A phenylalanine on one of the target's β-strands lay at the heart of the site, flanked by other aromatic side chains and bordered by charged ones. The target was isoform 2 of human tumor necrosis factor ligand superfamily member 15, and the binder was a 63-residue miniprotein. Every structure here was predicted, and every binding outcome was inferred from those models rather than measured.

Target sequence: MQLTKGRLHFSHPLSHTKHISPFVTDAPLRADGDKPRAHLTVVRQTPTQHFKNQFPALHWEHELGLAFTKNRMNYTNKFLLIPESGDYFIYSQVTFRGMTSECSEIRQAGRPNKPDSITVVITKVTDSYPEPTQLLMGTKSVCEVGSNWFQPIYLGAMFSLQEGDKLMVNVSDISLVDYTKEDKTFFGAFLL

Starting binder sequence: MLVIIFSFSNDENFKDEQERALKELIEKFKKGAASDILSPEKNQRMIEFLEQWLKSVQKYKKQ

Here is the predicted structure of the unmutated complex.
């Protein structure tokens, strides 16, 4: 079920007998274990830059807890680095939270509010073209709720990427990101 | 184009909604919803990813 603009729905008949173990694969040939993959998790950050026309980028944990990189996929600064060309599934969940007083005060003022929306963008940067390219964007209005609120946004899609491409996640407001749980805010990709 | 987007409206129950949506999505992939886009091998990798994600959601739902 899709809760925002629906895109293609998918189903695929499974030939049976995948052996899925979270710890072990029995197929040493072309198993997922040799393909680039990364899963990055939230890390607390403080704003250090003024970018009035750009959404700031999130920084990520890449080694501890649930986070990892493997098979030549690397993370540096704000960028996930694509090590080989191919079709990748790219995903991010960013969880935002706010307090009732922020939204209640705006509503109680009685004026039409230009509500801040929360937005997540997955962005590609390539060396041959320095302008960032938006791959995916999700947005949601939050001040119309009027209470303590907690809003996850999940984006995921397949893209054909080239070796050397850099991926990042940009958000509309870093101060609203919930940094408390690594399972609620994450960013990753894997070669299909 | 394969695109998956969730935006949940209920912050207190979003893990339950997420779990339900993942189970439905996994079943759709198992039934071949993406067969015109994904090879069987790539489709299987999507299922494994979604099942890992579902497992994570189920683990942290019980906090």
């Amino acid at each position: 079920m899709q809760l925002t603009k629906g895109r293609l729905h998918f189903s695929h008949p499974l030939s049976h007998t995948k052996h899925i173990s979270p710890f072990v694969t029995d197929a040493p040939l072309r198993a997922d274990g040799d393909k680039p993959r990364a899963h990055l998790t939230v890390v607390r950050q403080t704003p250090t830059q003024h970018f009035k026309n750009q959404f700031p980028a999130l920084h990520w944990e890449h080694e501890l807890g649930l986070a990892f990189t493997k098979n030549r996929m690397n993370y540096t600064n704000k960028f996930l680095l694509i090590p080989e060309s191919g079709d990748y599934f790219i995903y991010s969940q960013v969880t935002f939270r706010g307090m009732t007083s922020e939204c209640s005060e705006i509503r109680q003022a009685g004026r039409p509010n230009k509500p801040d929306s929360i937005t997540v963008v997955i962005t590609k940067v390539t060396d041959s073209y320095p302008e960032p390219t938006q791959l995916l964007m999700g947005t949601k209005s939050v001040c119309e709720v009027g209470s303590n609120w907690f809003q996850p946004i999940y984006l995921g899609a397949m893209f054909s990427l080239q070796e050397g491409d850099k991926l990042m996640v940009n958000v509309s407001d870093i101060s609203l990101v919930d940094y408390t749980k690594e399972d609620k805010t994450f960013f990753g990709a894997f070669l299909l | 184009m394969l695109v998956i987007i969730f935006s949940f409206s209920n912050d207190e129950n979003f893990k339950d909604e997420q779990e339900r949506a993942l189970k439905e999505l996994i079943e759709k992939f198992k039934k071949g919803a993406a067969s015109d886009i994904l090879s069987p091998e790539k489709n299987q990798r999507m299922i494994e990813f979604l099942e890992q994600w579902l497992k994570s959601v189920q683990k942290y739902k019980k906090q």

That phenylalanine, target F89, was contacted by binder I4, M46 and F49. The binder's N-terminal strand and the adjoining loop made backbone hydrogen bonds to target G156 and M158. Its first helix reached target F150, P152 and D183, while its third helix covered the aromatic patch and formed salt bridges with target D32 and D87. Each design below introduced mutations into the parent sequence, meaning the best binder found up to that point, and was compared with it.

## Design 1: E17G+L25Y

Both mutations lay in the binder's first helix, where L25 rested against target F10 and E17 had no consistent partner. The design ranked lower. Neither new residue held a target contact, and the binder shifted, losing hydrogen bonds to target M158 and K140 and the salt bridge to target D183. Glycine may have loosened the helix, or tyrosine may have been too bulky.

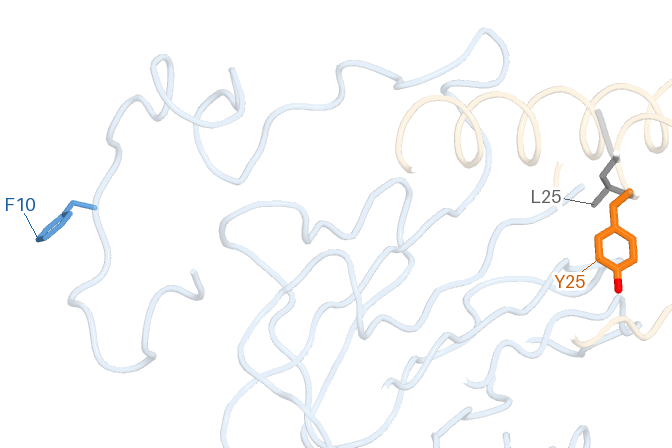
L25Y is shown beside target F10, with the old side chain in gray, the new one in orange and the target residue in blue. Throughout, dashed lines are the polar contacts of just the one model drawn; the text follows the consensus of the predictions, so the two can differ.

## Design 2: I4Y+I47L

Binder I4, in the strand, packed against target F10 and F89 and paired its backbone with target G156; I47, in the third helix, made no regular contact. Predicted binding was much weaker. The new tyrosine only grazed target A157, and the neighbouring backbone bond to target M158 disappeared. The large ring probably kept the strand from seating, although the two mutations were not separated.

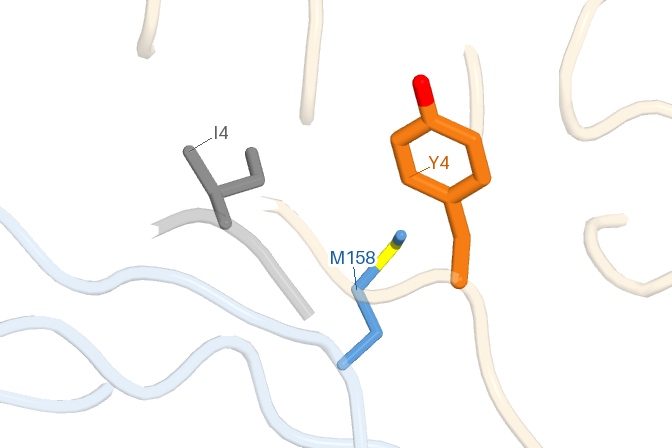
I4Y is shown with target M158, the old binder overlaid on the new pose.

## Design 3: K31Y+A34G

K31, in the binder's first helix, had no lasting target contact, whereas A34, in the second, touched target F10. The modelled interface deteriorated. Neither replacement engaged the target, and the shifted binder lost its hydrogen bond to target K140. Removing alanine's methyl group could have cost both packing and helix stability.

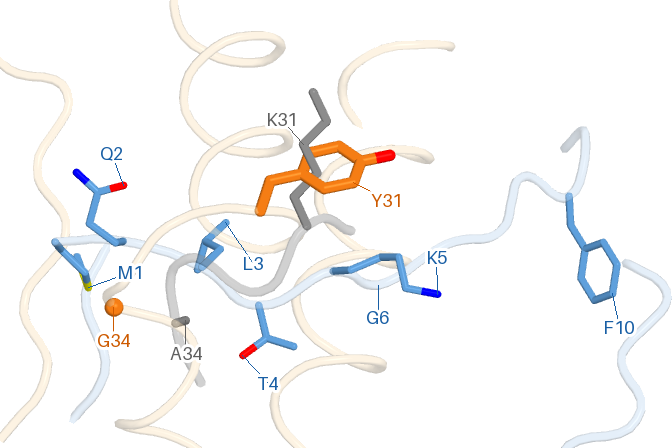
K31Y+A34G is shown with target M1 through G6 and F10.

## Design 4: F14V+Q52K

Binder F14, in the first helix, nestled against target F150, P152 and K184, and Q52, in the third, hydrogen-bonded to target R37. The design ranked far lower, and no reliable pose emerged. Either mutation could have been responsible: valine offers much less surface than phenylalanine, and lysine would bring a positive charge close to the arginine.

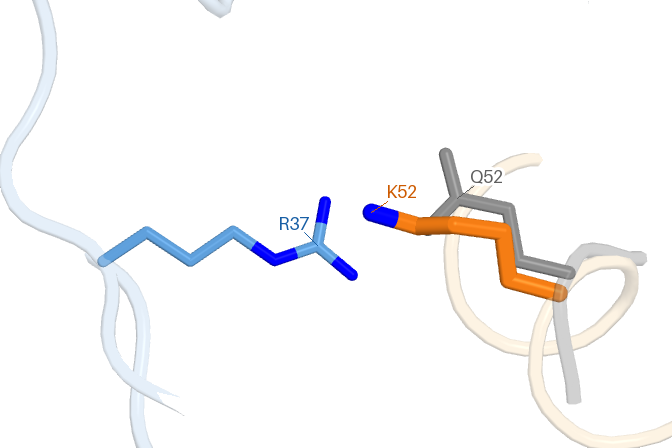
Q52K is shown near target R37, with the variant placed on the earlier pose.

## Design 5: L50Y+Q52E

In the binder's third helix, L50 had no regular target partner, while Q52 hydrogen-bonded to target R37. Predicted affinity increased, and both mutations entered the parent sequence. In a shifted pose, binder Y50 packed against target F89 and Y154 and hydrogen-bonded to the latter, while binder E52 formed a salt bridge with target R37. Longer aromatic reach and complementary charge were both plausible contributors.

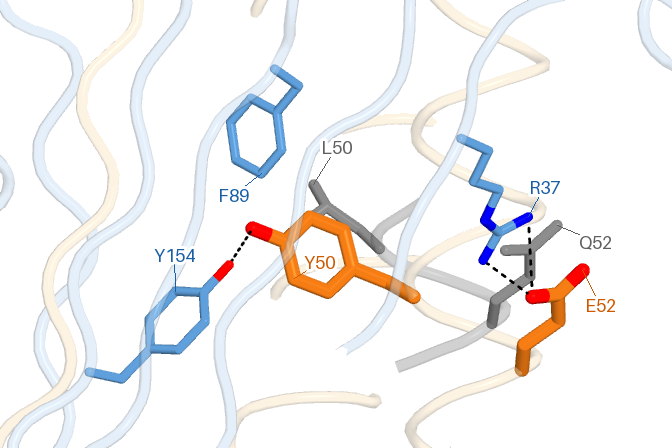
L50Y+Q52E is shown with target R37, F89 and Y154.

## Design 6: K42M

Binder K42, in the third helix, formed a salt bridge with target D87 and lay against target L192. This single mutation was predicted to weaken binding greatly, and the binder could no longer be placed with confidence. Methionine preserves a long, flexible side chain but has no charge, which suggested that the salt bridge was an important anchor.

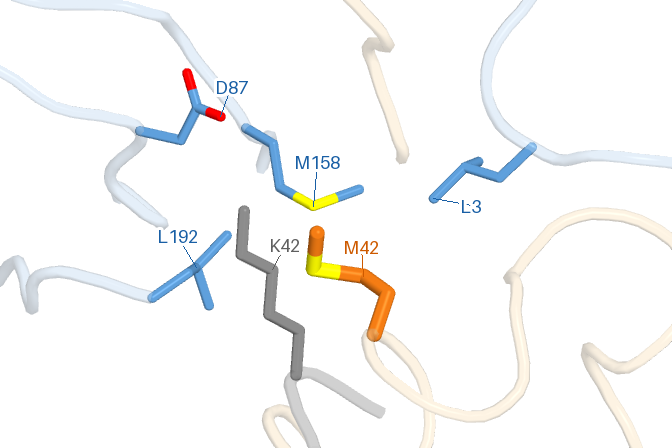
K42M is shown with target L3, D87, M158 and L192.

## Design 7: M46L+F49G

These third-helix residues both covered target F89 and F190, with M46 also reaching target L192 and F49 reaching target Y91. The modelled interface deteriorated severely. The binder adopted a different pose, in which L46 retained only target F89 and G49 brushed target P22 and F23. Losing the ring probably left the aromatic patch poorly covered, though the branched leucine may also have fitted badly.

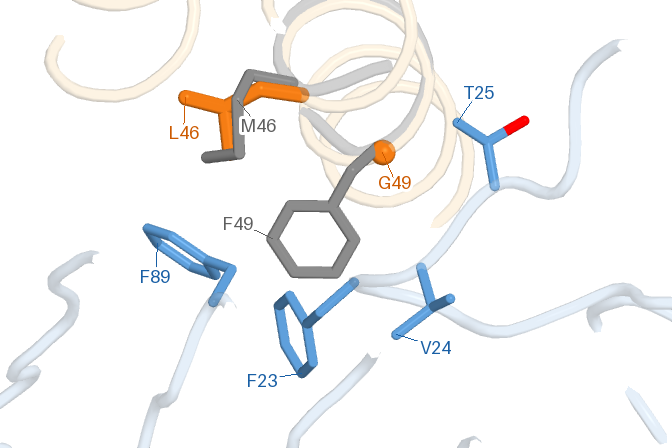
M46L+F49G is shown with target F23, V24, T25 and F89, the old binder overlaid on the new pose.

## Design 8: L38N+E48K

L38, in a binder loop, leaned on target M158, and E48, in the third helix, sat near the like-charged target D32. Predicted affinity decreased sharply. Neither new residue found a stable partner, binder L2 lost its backbone bond to target M158, and binder I4 left target F89. Any relief of charge repulsion was apparently outweighed, perhaps by loss of the leucine's hydrophobic contact.

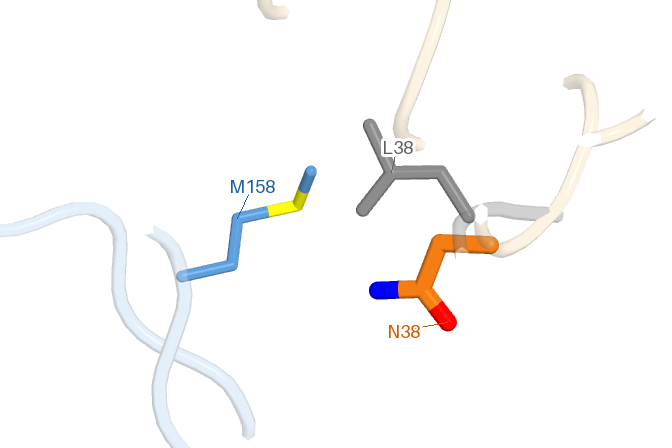
L38N is shown with target M158, the old binder superimposed on the new pose.

## Design 9: S7D+K28E

Binder S7, just past the strand, hydrogen-bonded to the backbone of target L3 and G6, while K28, in the first helix, touched target L8. The ranking was essentially unchanged, and the parent sequence was retained. Binder D7 formed a salt bridge with target K140 and binder I37 reached target F10, but E28 held no contact. Gains and losses may have roughly cancelled.

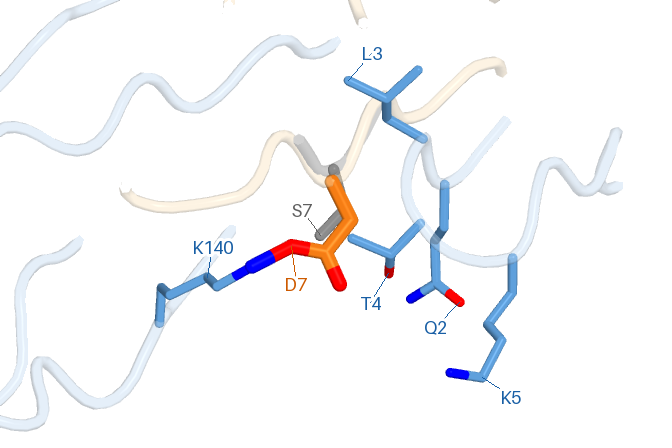
S7D is shown with target Q2 through K5 and K140.

## Design 10: M46T

From the third helix, binder M46 spanned target F89, F190 and L192. With threonine there, predicted binding was far weaker and the pose became uncertain. Threonine is short, polar and β-branched, so it probably could neither cover this hydrophobic surface nor support the helix as well as methionine did.

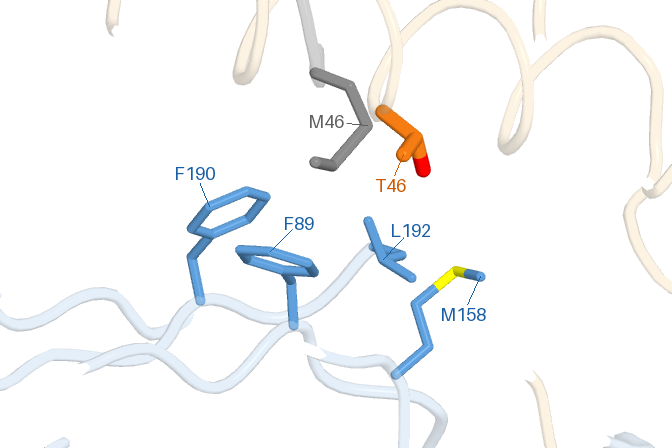
M46T is shown with target F89, M158, F190 and L192.

## Design 11: I5V+Y60K

Binder I5, in the strand, contacted target L155, and Y60, late in the third helix, lay against target L66 and D183. The design ranked higher and became the parent sequence. Valine kept the contact with target L155, and lysine formed a salt bridge with target D183, although binder Q18 lost its hydrogen bond to target Q93. The new charge pair offered a likely explanation, but a contribution from valine could not be excluded.

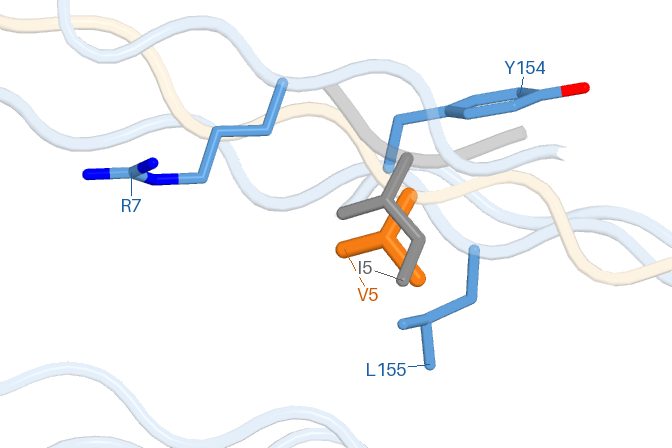
I5V is shown with target R7, Y154 and L155.

## Design 12: I4S

In the new parent sequence, strand residue I4 packed against target F89 and Y154 and kept its backbone bond to target G156. Predicted affinity decreased. Serine made only glancing contact with that glycine, and as the pose shifted, binder F14 left target F150. Hydrophobic packing at position 4 therefore seemed to help hold the strand in place.

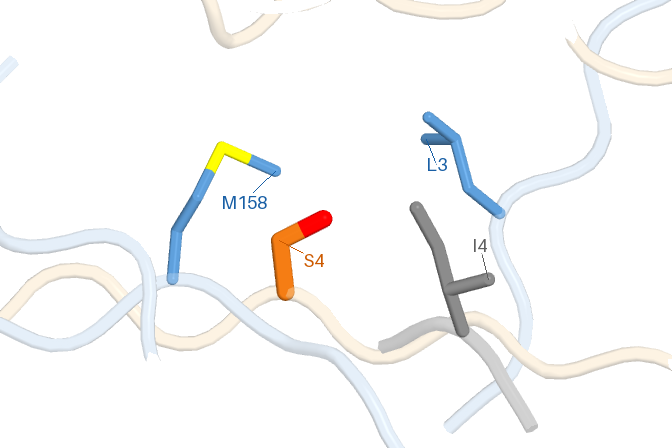
I4S is shown with target L3 and M158, the old binder overlaid on the new pose.

## Design 13: L2H+F8M

These positions flanked the binder's strand. L2 touched target F10 and M158, sharing a backbone bond with the latter, while F8 touched target G6 and P152 and hydrogen-bonded through its backbone to target Q151. The design ranked much lower. In a different pose, histidine had no consistent partner and methionine merely skimmed target L135. Altering both ends may have unfastened the strand.

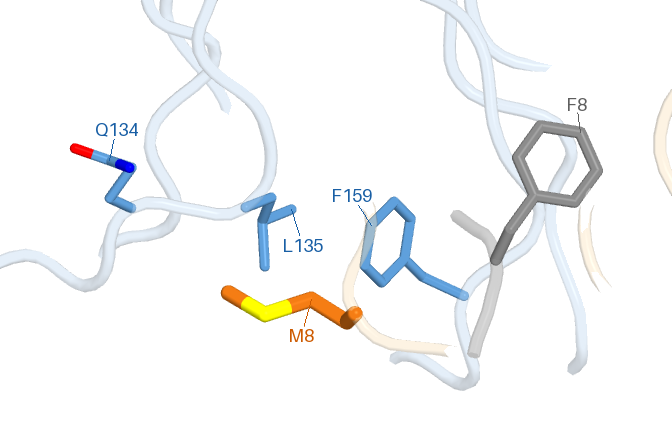
F8M is shown with target Q134, L135 and F159, the old binder superimposed on the new pose.

## Design 14: F6I+F8I

Binder F6, in the strand, packed against target Y154 and paired with its backbone; F8, in the following loop, contacted target G6, Q151 and P152. Together the mutations were predicted to weaken binding. Binder I6 touched target F10 and Y154, and I8 kept target P152, but both positions lost their backbone hydrogen bonds, and binder V5 left target L155. Hydrophobicity alone seemed insufficient to replace the shape of the rings.

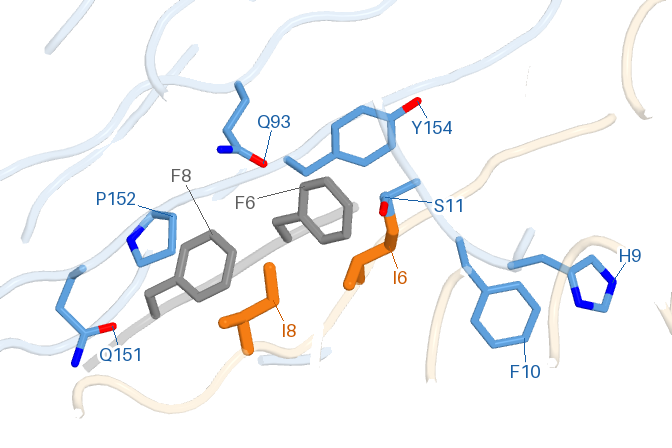
F6I+F8I is shown with nearby target residues, including F10, Q151, P152 and Y154.

## Design 15: K15L

Binder K15, in the first helix, formed a salt bridge with target D183. The modelled interface improved, and K15L was carried forward. Leucine itself scarcely reached the aspartate, but in the shifted pose binder S7 hydrogen-bonded to the backbone of target P152, and binder Q18 regained target Q93. With binder K60 already paired to target D183, a second lysine may have been dispensable. The leucine's own contacts did not explain the gain.

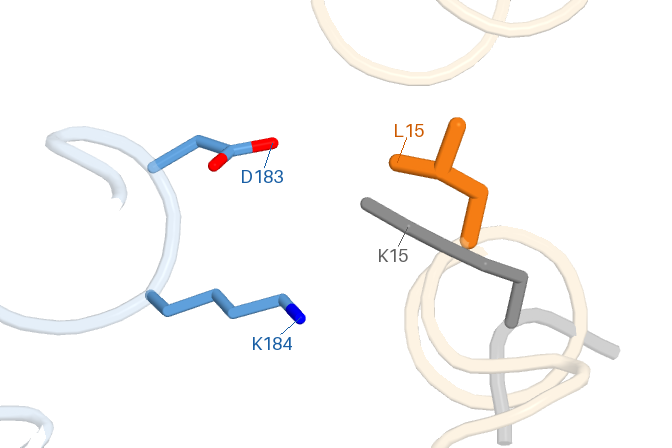
K15L is shown with target D183 and K184.

## Design 16: A33D+L38N

A33, in the binder's second helix, had no persistent target contact, while loop residue L38 rested on target M158. Predicted binding became much weaker. Neither replacement engaged the target, and although binder I37 moved onto target M158, binder L2 lost its backbone bond there. The same loss had accompanied L38N in design 8, hinting that the leucine supported the strand pairing, though each design carried a second mutation.

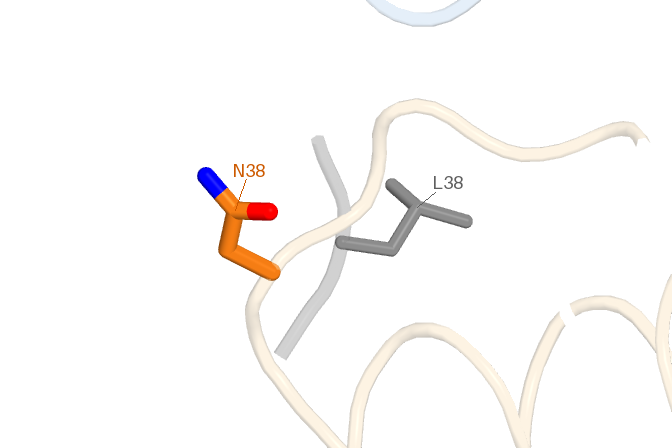
L38N is shown with the old binder overlaid on the new pose and no target residue near enough to draw.

## Design 17: F8M+S9T

In the loop after the binder's strand, F8 packed against target P152 and made a backbone hydrogen bond to target Q151, while S9 lightly touched target F150 and Q151. The design ranked far lower, with no dependable pose from which to read contacts. Alongside designs 13 and 14, this suggested a preference for a ring at position 8, although F8 was never mutated alone.

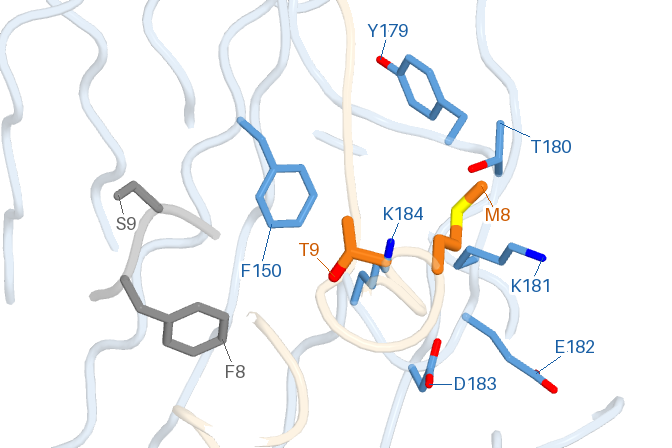
F8M+S9T is shown on the earlier design's pose, with target F150 and Y179 through K184.

## Design 18: L38E+F49H

Binder loop residue L38 contacted target M158, and F49, in the third helix, covered target F89, Y91 and F190. Predicted affinity decreased greatly. In a different pose, glutamate had no stable partner, while histidine packed against target A38, F68, Y91 and F190 and hydrogen-bonded to the tyrosine. Neither position retained its contact with target M158 or F89, probably because polar side chains suited these hydrophobic partners poorly.

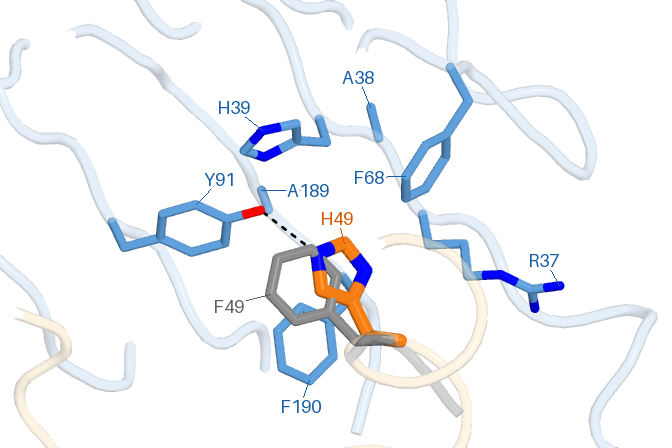
F49H is shown with target residues including A38, F68, Y91 and F190, the old binder overlaid on the new pose.

## The final design and the preferences of the site

The best sequence was that of design 15, which carried I5V+K15L+L50Y+Q52E+Y60K. It ranked far higher than the starting binder, and its interface was predicted with confidence.

Final binder sequence: MLVIVFSFSNDENFLDEQERALKELIEKFKKGAASDILSPEKNQRMIEFYEEWLKSVQKKKKQ

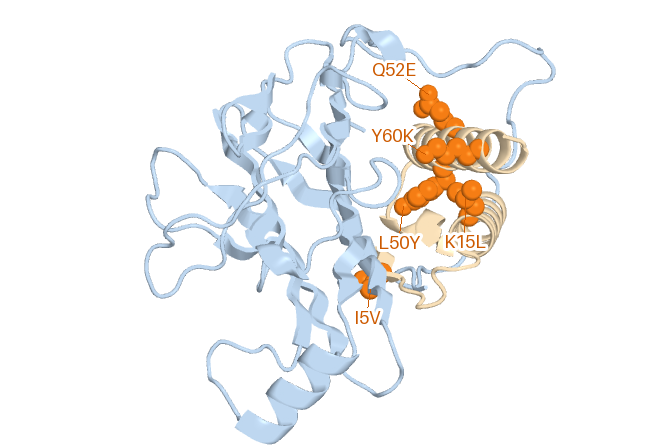
The final complex is shown with the target in pale blue, the binder in pale orange and the side chains that differ from the start as orange spheres.

The predictions favored a binder that paired a strand with the target and covered the adjacent aromatic patch with a helix. Binder L2, I4 and F6 made backbone bonds to target M158, G156 and Y154, respectively, and reinforced them with hydrophobic packing. Isoleucine suited position 4, where serine ranked lower, as did a design containing tyrosine. On the helix, the models favored a long hydrophobic side chain at position 46 and aromatic rings at 49 and 50, all meeting target F89. Phenylalanines at binder positions 6, 8 and 14 and leucine at 38 also appeared worth keeping, although the evidence for these, as for 49 and 50, came from paired mutations.

Around this core, the predictions favored complementary charges: most clearly binder K42 opposite target D87, and probably binder E52 opposite target R37 and binder K60 opposite target D183. More salt bridges were not always better, since the design adding one at position 7 ranked about the same, and leucine outranked lysine at position 15 with K60 present. The changes to avoid, according to the models, were neutralizing K42, putting small or polar residues on the hydrophobic contacts, and disturbing the side chains that held the strand against the target.